User: I have a 68-residue minibinder against TEN1, a subunit of the CST complex, from Cunninghamellaceae.

Target: MSSVPSGKPVLLQDLVANADLYDNTSIRVTGKLTLLENTAMVEYKHASLRLNTELVDVSAPTGAMIQCIGEVKYDVNVGQLVLTPRILKMVETMDMEIYEKAVKLLNQYQQST

Starting binder: MNEEDYEDLFFLFTEALKALEKKMEKKGKLSKEEKKIIRQAKKAIESGDPNRSDYKEILDIFEEAANQ

Structure prediction before any mutation:
């Protein structure tokens, strides 16, 4: 068991659709890295989230599946949620069909408490 | 699936099992079917096989419990 704090697993589409619910929280999201000139983003199934990479070195290439753990905050200058990962890693062999179902079920069970 | 990615999924399954157990404790007692679901989920998680078919069985068990 790791002693490193983990963010709440959340599907990217649910995060973006419920931005006010997740503002100022620690989350874990998984998706495809997109690197543009001055912008890093994580994308999955038409949802995207801006990344602030000040705390991490981004060694993964554009198109790589990554997992990000960090704090998400609404940034008025960007006009949307921005995730600041403290952990950014490639998940080269992750089965996203299974991962998505697992996260969805976990969230469903946690809602009924 | 490599070991690192497996560990991420294993963590999710472990957390889902904890949430399922907590939900069932609030009911006051477990039915025969609920005990079976928990036992099957624990067995699947403990097998540790990165084979995709094992993970589908676990997800099917959790989906069945969620629909109750």
């Amino acid at each position: 068991m790791s002693s490193v704090p983990s963010g709440k697993p959340v599907l990217l589409q649910d995060l973006v659709a419920n931005a006010d619910l997740y503002d100022n929280t620690s989350i874990r999201v998984t998706g495809k890295l997109t690197l543009l000139e001055n912008t890093a983003m994580v994308e999955y199934k038409h949802a995207s989230l801006r990344l602030n990479t000040e705390l991490v070195d981004v060694s993964a290439p554009t198109g790589a599946m990554i997992q990000c753990i960090g704090e998400v905050k609404y940034d008025v200058n960007v006009g949307q949620l921005v995730l600041t990962p403290r952990i950014l890693k490639m998940v080269e062999t992750m089965d996203m069909e299974i991962y998505e179902k697992a996260v969805k079920l976990l969230n469903q069970y946690q809602q009924s408490t | 699936m490599n070991e690192e990615d497996y560990e991420d999924l294993f963590f999710l399954f472990t957390e889902a099992l904890k949430a399922l157990e907590k939900k069932m404790e609030k009911k006051g007692k477990l039915s025969k079917e609920e005990k079976k679901i928990i036992r099957q989920a624990k067995k699947a998680i403990e097998s540790g096989d990165p084979n995709r078919s094992d993970y589908k069985e676990i997800l099917d068990i959790f989906e069945e419990a969620a629909n109750q």

How does it sit?

Model: The binder's first and third helices lie against a target helix running from Glu97 to Gln110. Near the binder's N-terminus, Asn2 and Asp5 hydrogen-bond to the target loop around Thr93, while Glu4 and Asp8 form salt bridges with target Lys89. All structures and binding outcomes here are computed, not measured.

User: The first round makes the binder swaps A16V, G48E and K56M. What happens?

Model: Ala16 rests on target Leu106, and the other two have no stable contact. The predicted effect is positive, so this becomes the current lead. Val16 also reaches target Tyr109, and Met56 meets target Ile98. Extra hydrophobic contact may help, though no single swap can be credited.

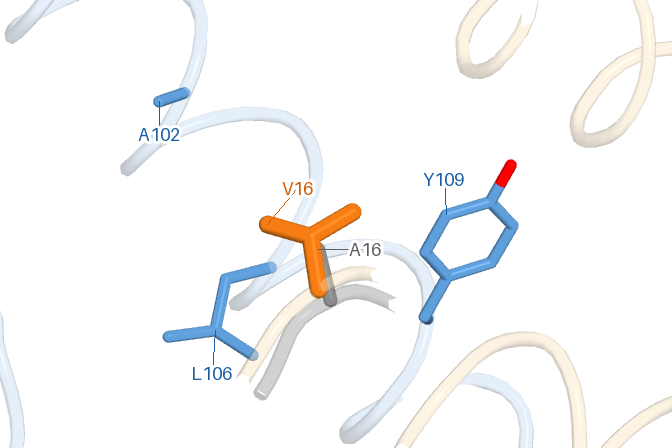
A16V beside target Ala102, Leu106 and Tyr109, with the old side chain gray, the new one orange and target residues blue. These views use one predicted model apiece and draw its polar contacts as dashes; only those that persist from model to model count as bonds in the text.

User: What about A19F with F62R?

Model: Both original residues lean on target Tyr109, and Phe62 also makes a backbone hydrogen bond to it. The variant is far less likely to bind, by the model, and has no reliable placement. Crowding at 19 or replacing a ring with a charge at 62 could be responsible.

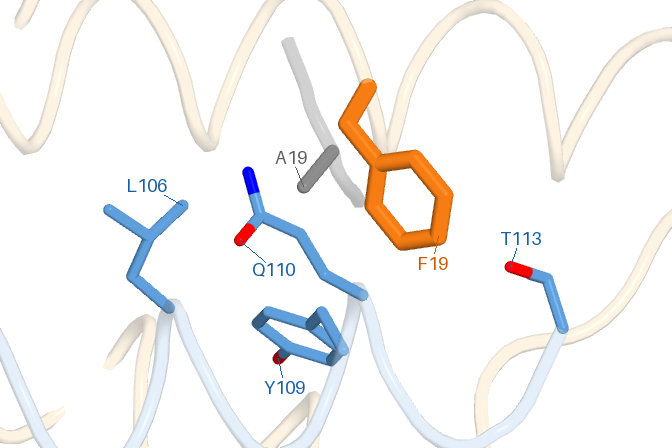
A19F overlaid on the earlier pose, near target Leu106 and Tyr109.

User: And F13Y alone?

Model: Phe13 sits against target Ile98 and Ala102. The predicted effect is strongly negative, leaving the binding mode uncertain. Tyrosine adds only a hydroxyl, so this nonpolar spot probably lacks room or a partner for it.

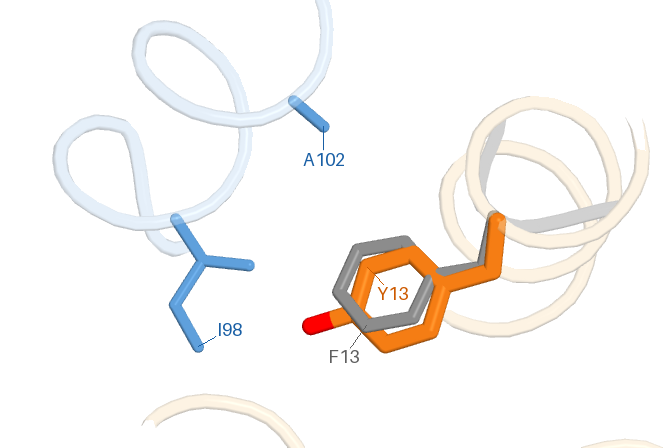
F13Y beside target Ile98 and Ala102.

User: How do E4Y, L12F and L59W fare?

Model: Glu4 grazes target Met90. Leu12 nestles among target Pro9, Tyr99, Ala102 and Val103, and Leu59 covers target Ile98, Lys101 and Ala102. By the model, binding is much less likely, and no dependable pose emerges. Aromatic rings may overfill the leucine sites.

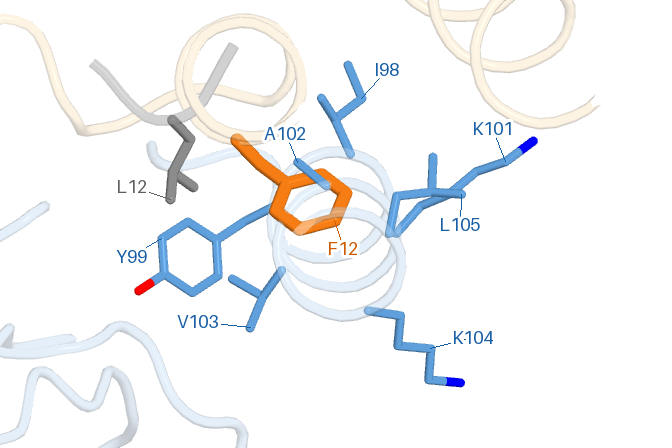
L12F overlaid on the earlier pose, near target Tyr99, Ala102 and Val103.

User: What do D8H, A19P and F62D do?

Model: Asp8 pairs with target Lys89 and touches target Met94, while Ala19 and Phe62 contact target Tyr109. The predicted effect is heavily negative, with no trustworthy complex. A lost salt bridge, a helix-breaking proline and a charge replacing a ring are all plausible causes.

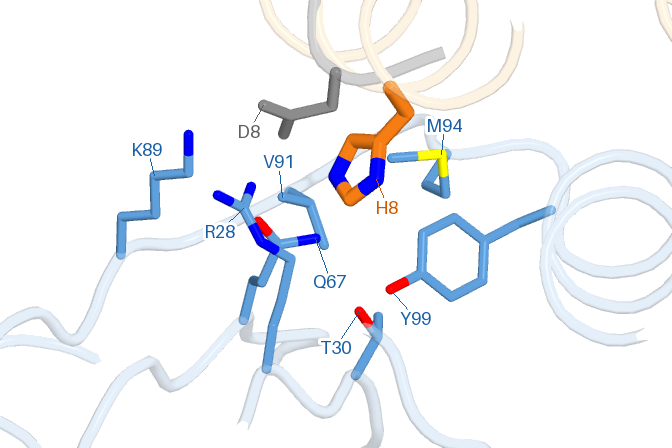
D8H overlaid on the earlier pose, near target Lys89 and Met94.

User: Suppose we combine L9F and R52I.

Model: Leu9 lies against target Met94, Ile98 and Tyr99, and Arg52 forms salt bridges with target Asp95 and Glu97. This pair is far less likely to bind, by the model, which cannot place it with confidence. Phenylalanine may be too large, and isoleucine cannot complement the acidic patch.

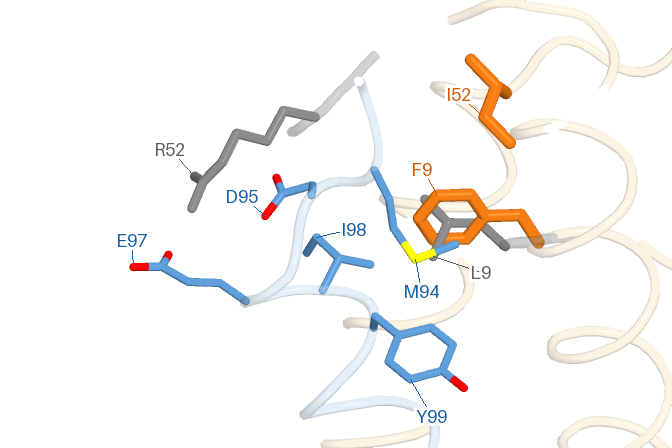
L9F and R52I near target Met94, Asp95, Glu97, Ile98 and Tyr99.

User: What about D8S by itself?

Model: Asp8 has its salt bridge to target Lys89 and its contact with target Met94. The predicted effect is negative. Ser8 hydrogen-bonds to target Gln67 and Lys89, but neutral bonds apparently do not replace the charge pair.

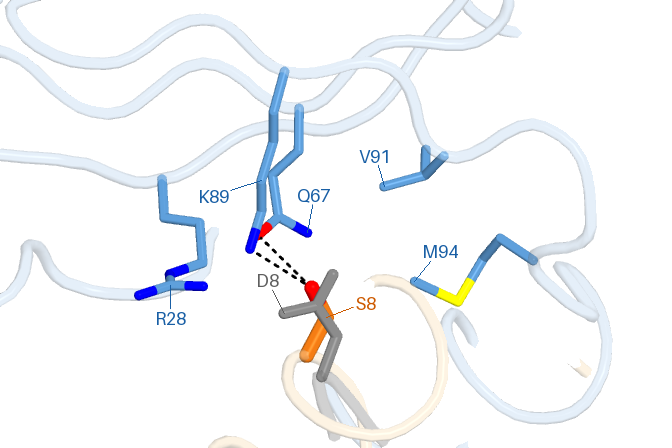
D8S near target Gln67, Lys89 and Met94.

User: And M1A with K23M?

Model: Met1 brushes target Thr93 and Asp95, and Lys23 brushes target Tyr109 and Ser112. The predicted effect is neutral, so the current lead stays. Ala1 loses contact while Met23 settles on the tyrosine, and some hydrogen bonds to target Thr93 disappear. Gains and losses may cancel.

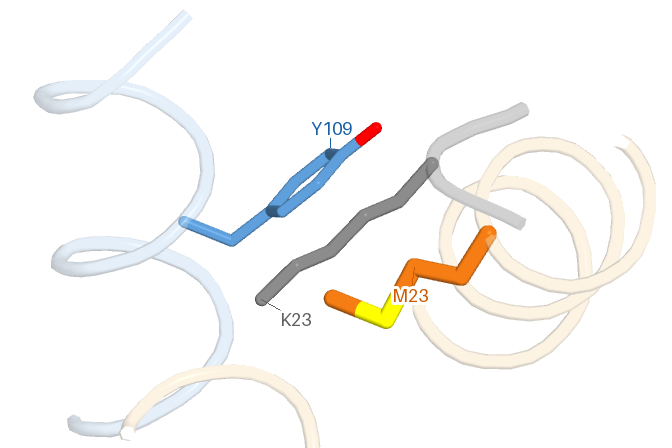
K23M beside target Tyr109, with the old binder overlaid on the new pose.

User: Does E63Y change anything?

Model: Glu63 forms a salt bridge with target Lys101. The variant is about as likely to bind, by the model. Tyr63 rests on target Leu105 instead, suggesting that this salt bridge is replaceable.

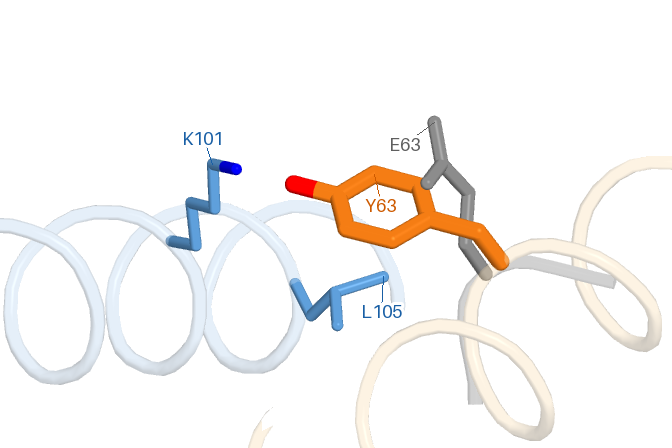
E63Y near target Lys101 and Leu105.

User: What happens with K23R?

Model: Lys23 only skims target Tyr109 and Ser112. The predicted effect is positive, and this is now the current lead. Arg23 lies against the tyrosine, binder Val16 gains target Ala102, and binder Phe62 gains target Leu105, although salt bridges to target Lys101 vanish. Methionine reaches the same ring without a net benefit in its paired round, so arginine's flat, charged tip may matter.

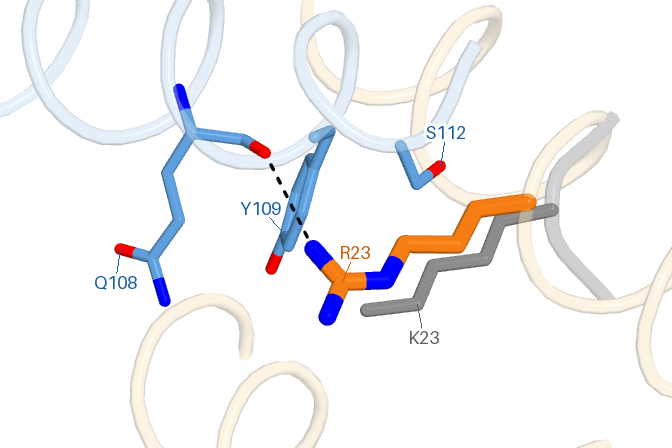
K23R near target Gln108, Tyr109 and Ser112.

User: From there, how about L12W and R23V?

Model: Leu12 contacts target Tyr99, Ala102 and Val103, and Arg23 contacts target Tyr109. Binding becomes much less likely, by the model, with no settled pose. Tryptophan may crowd its site, as suspected for phenylalanine, and valine may be too short for the tyrosine.

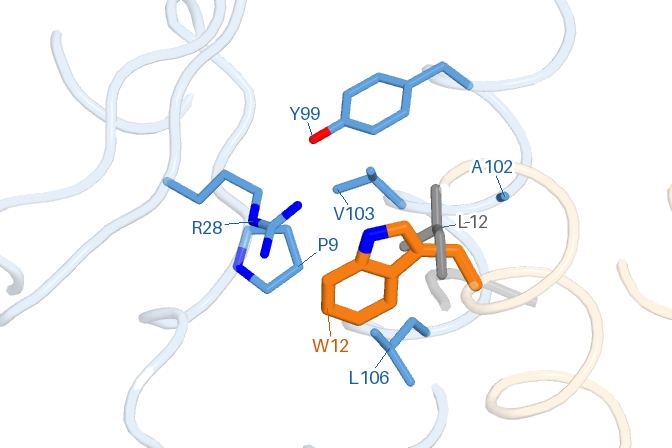
L12W near target Tyr99, Ala102 and Val103.

User: And M1A paired with E4Q?

Model: In the current lead, Met1 touches target Thr93 and Met94, and Glu4 pairs with target Lys89. The predicted effect is negative. Ala1 makes no lasting contact, Gln4 only grazes the lysine, and binder Asp5 loses some loop contacts. The missing charge is a suspect, since M1A also appears in a neutral round, but it is not isolated.

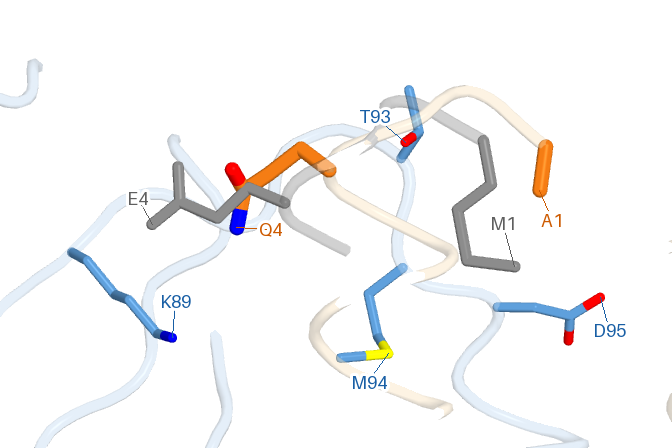
M1A and E4Q near target Lys89, Thr93 and Met94.

User: What do D5N and L9A give?

Model: Asp5 touches target Val91, Thr93 and Met94, hydrogen-bonding to the backbone of the latter two and to the threonine side chain. Leu9 contacts target Met94, Ile98 and Tyr99. The predicted effect is sharply negative, with no credible pose. Asparagine may accept those bonds less well, and alanine could leave a cavity.

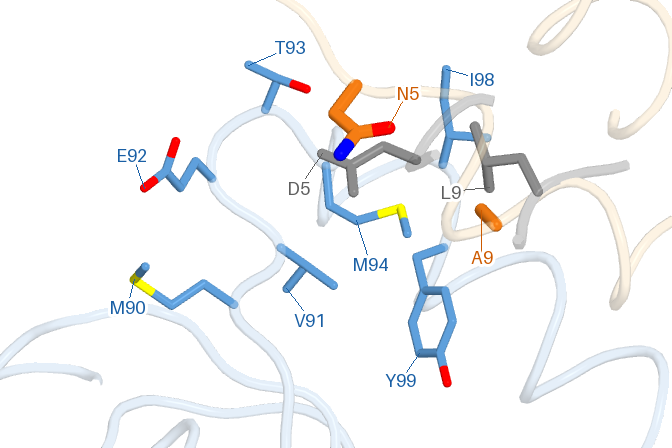
D5N and L9A overlaid on the earlier pose, near target Thr93, Met94, Ile98 and Tyr99.

User: What about L9P with E15S?

Model: Leu9 fills that same hydrophobic site, while Glu15 has only a glancing contact with target Leu106. By the model, this design is far less likely to bind, and its position is unresolved. Proline probably disrupts the helix as well as removing the leucine's contacts.

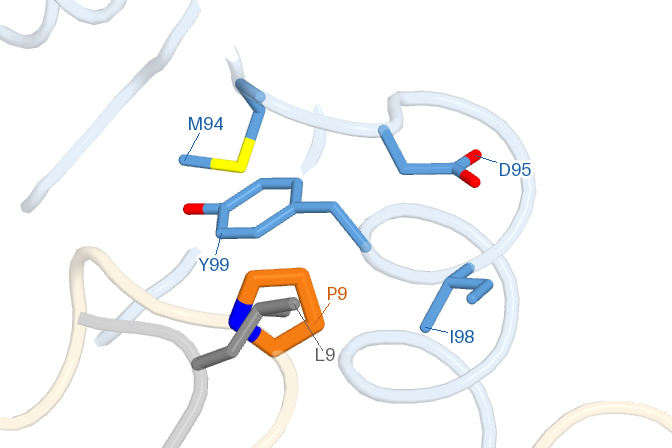
L9P near target Met94, Ile98 and Tyr99.

User: How does N2S do?

Model: Asn2 rests on target Thr93 and makes both backbone and side-chain hydrogen bonds with it. The swap has a negative predicted effect. Ser2 keeps both kinds of bond but loses the packing, so asparagine's extra size may be useful.

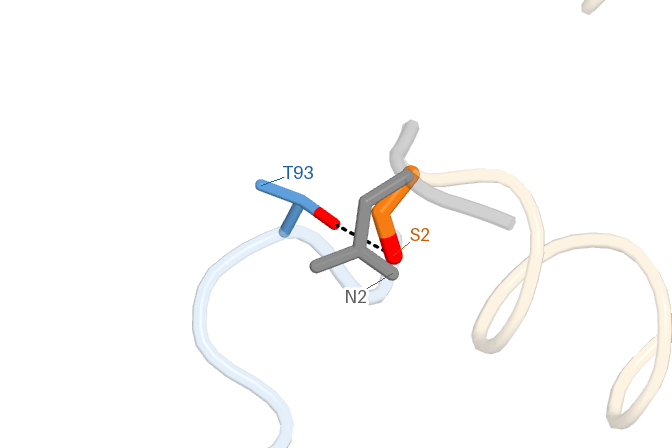
N2S beside target Thr93.

User: And Y55V together with A65N?

Model: Tyr55 lies on target Ile98, and Ala65 just reaches target Tyr109. The result is less likely to bind, by the model. Val55 still touches the isoleucine and Asn65 gains a hydrogen bond to the tyrosine, so the contacts offer no clear explanation.

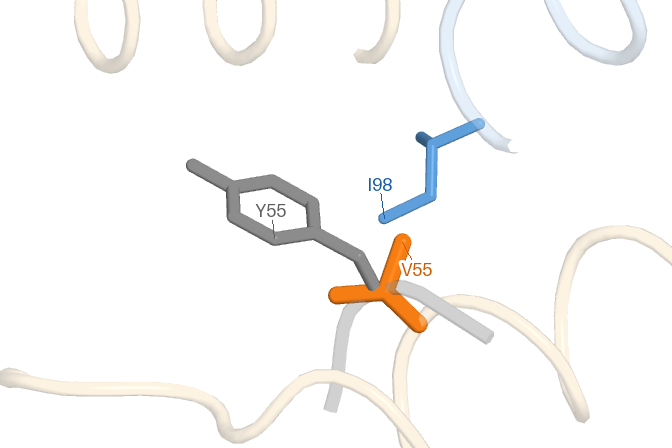
Y55V beside target Ile98.

User: What happens with E34Q and A66G?

Model: Glu34, on the second helix, has no stable target contact, and Ala66 sits against target Tyr109. The predicted effect is strongly positive, making this the current lead. Gln34 stays out of contact, Gly66 only skims the tyrosine, and binder Ala19 loses touch with it. The contacts do not explain the gain, and either swap could be responsible.

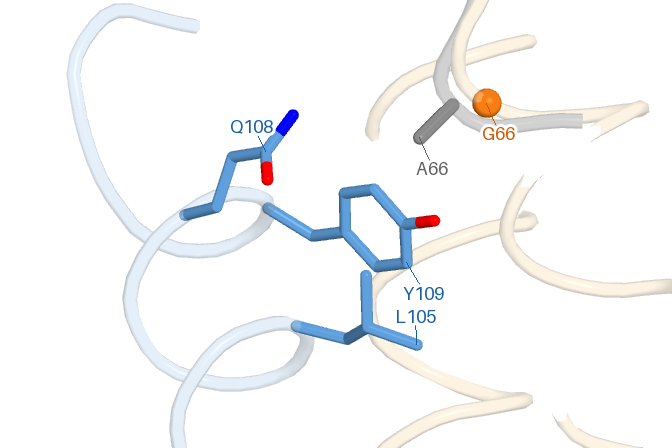
A66G near target Leu105, Gln108 and Tyr109.

User: How about Y55M?

Model: Tyr55 covers target Ile98. This variant is less likely to bind, by the model. Met55 keeps that contact, while binder Phe62 loses target Leu105 and other contacts form. Together with the valine round, this hints that the broad ring suits the position.

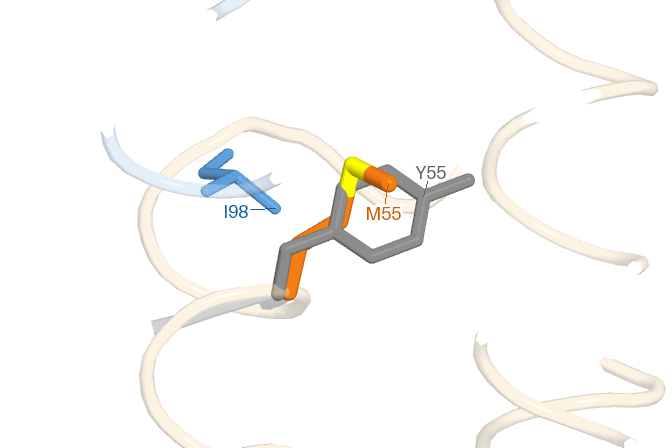
Y55M beside target Ile98.

User: And M24L?

Model: Met24 makes no consistent target contact. The predicted effect is neutral, and the current lead stands. Leu24 also stays clear of the target, which probably explains the indifference.

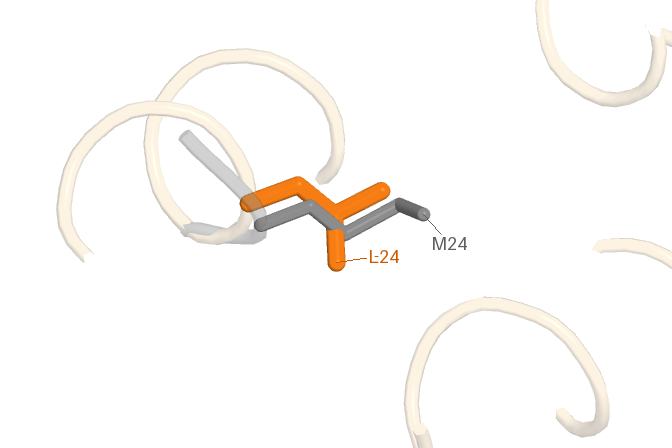
M24L, with no target residue close enough to be drawn.

User: Which design comes out best overall?

Model: The one carrying A16V, G48E, K56M, K23R, E34Q and A66G. By the model, it is far more likely to bind than the starting design, and its interface is confidently predicted.

Final binder: MNEEDYEDLFFLFTEVLKALEKRMEKKGKLSKEQKKIIRQAKKAIESEDPNRSDYMEILDIFEEAGNQ

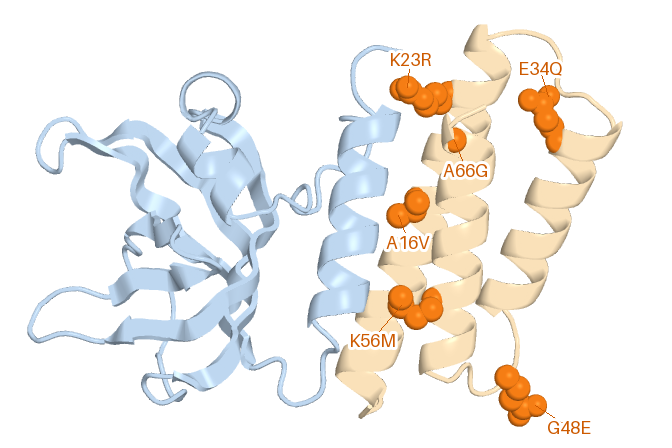
The final complex, with the target pale blue, the binder pale orange and side chains that differ from the start as orange spheres.

User: So what does this target want from a binder?

Model: The predictions favor a closely fitted hydrophobic face along the target helix. Binder Leu9, Leu12, Phe13, Tyr55 and Leu59 cover the stretch from target Ile98 to Val103. Further along, Val16, Leu20, Arg23 and Phe62 gather around target Leu105, Leu106 and Tyr109. Single swaps support phenylalanine at 13, arginine at 23 and tyrosine at 55.

Around that face, they favor binder Asn2 and Asp5 bonding to the target's Thr93 loop, an acid at 8 and perhaps 4 for target Lys89, and Arg52 facing target Asp95 and Glu97. Binder positions 24 and 63 tolerate the swaps tried, and glycine at 66 belongs to the best design.

They argue against a hydroxyl on Phe13 or a neutral residue at 8. With less certainty, because these swaps come in combinations, they also disfavor bulkier residues at 9, 12, 19 and 59, alanine at 9, a charge at 62, and proline within the first helix.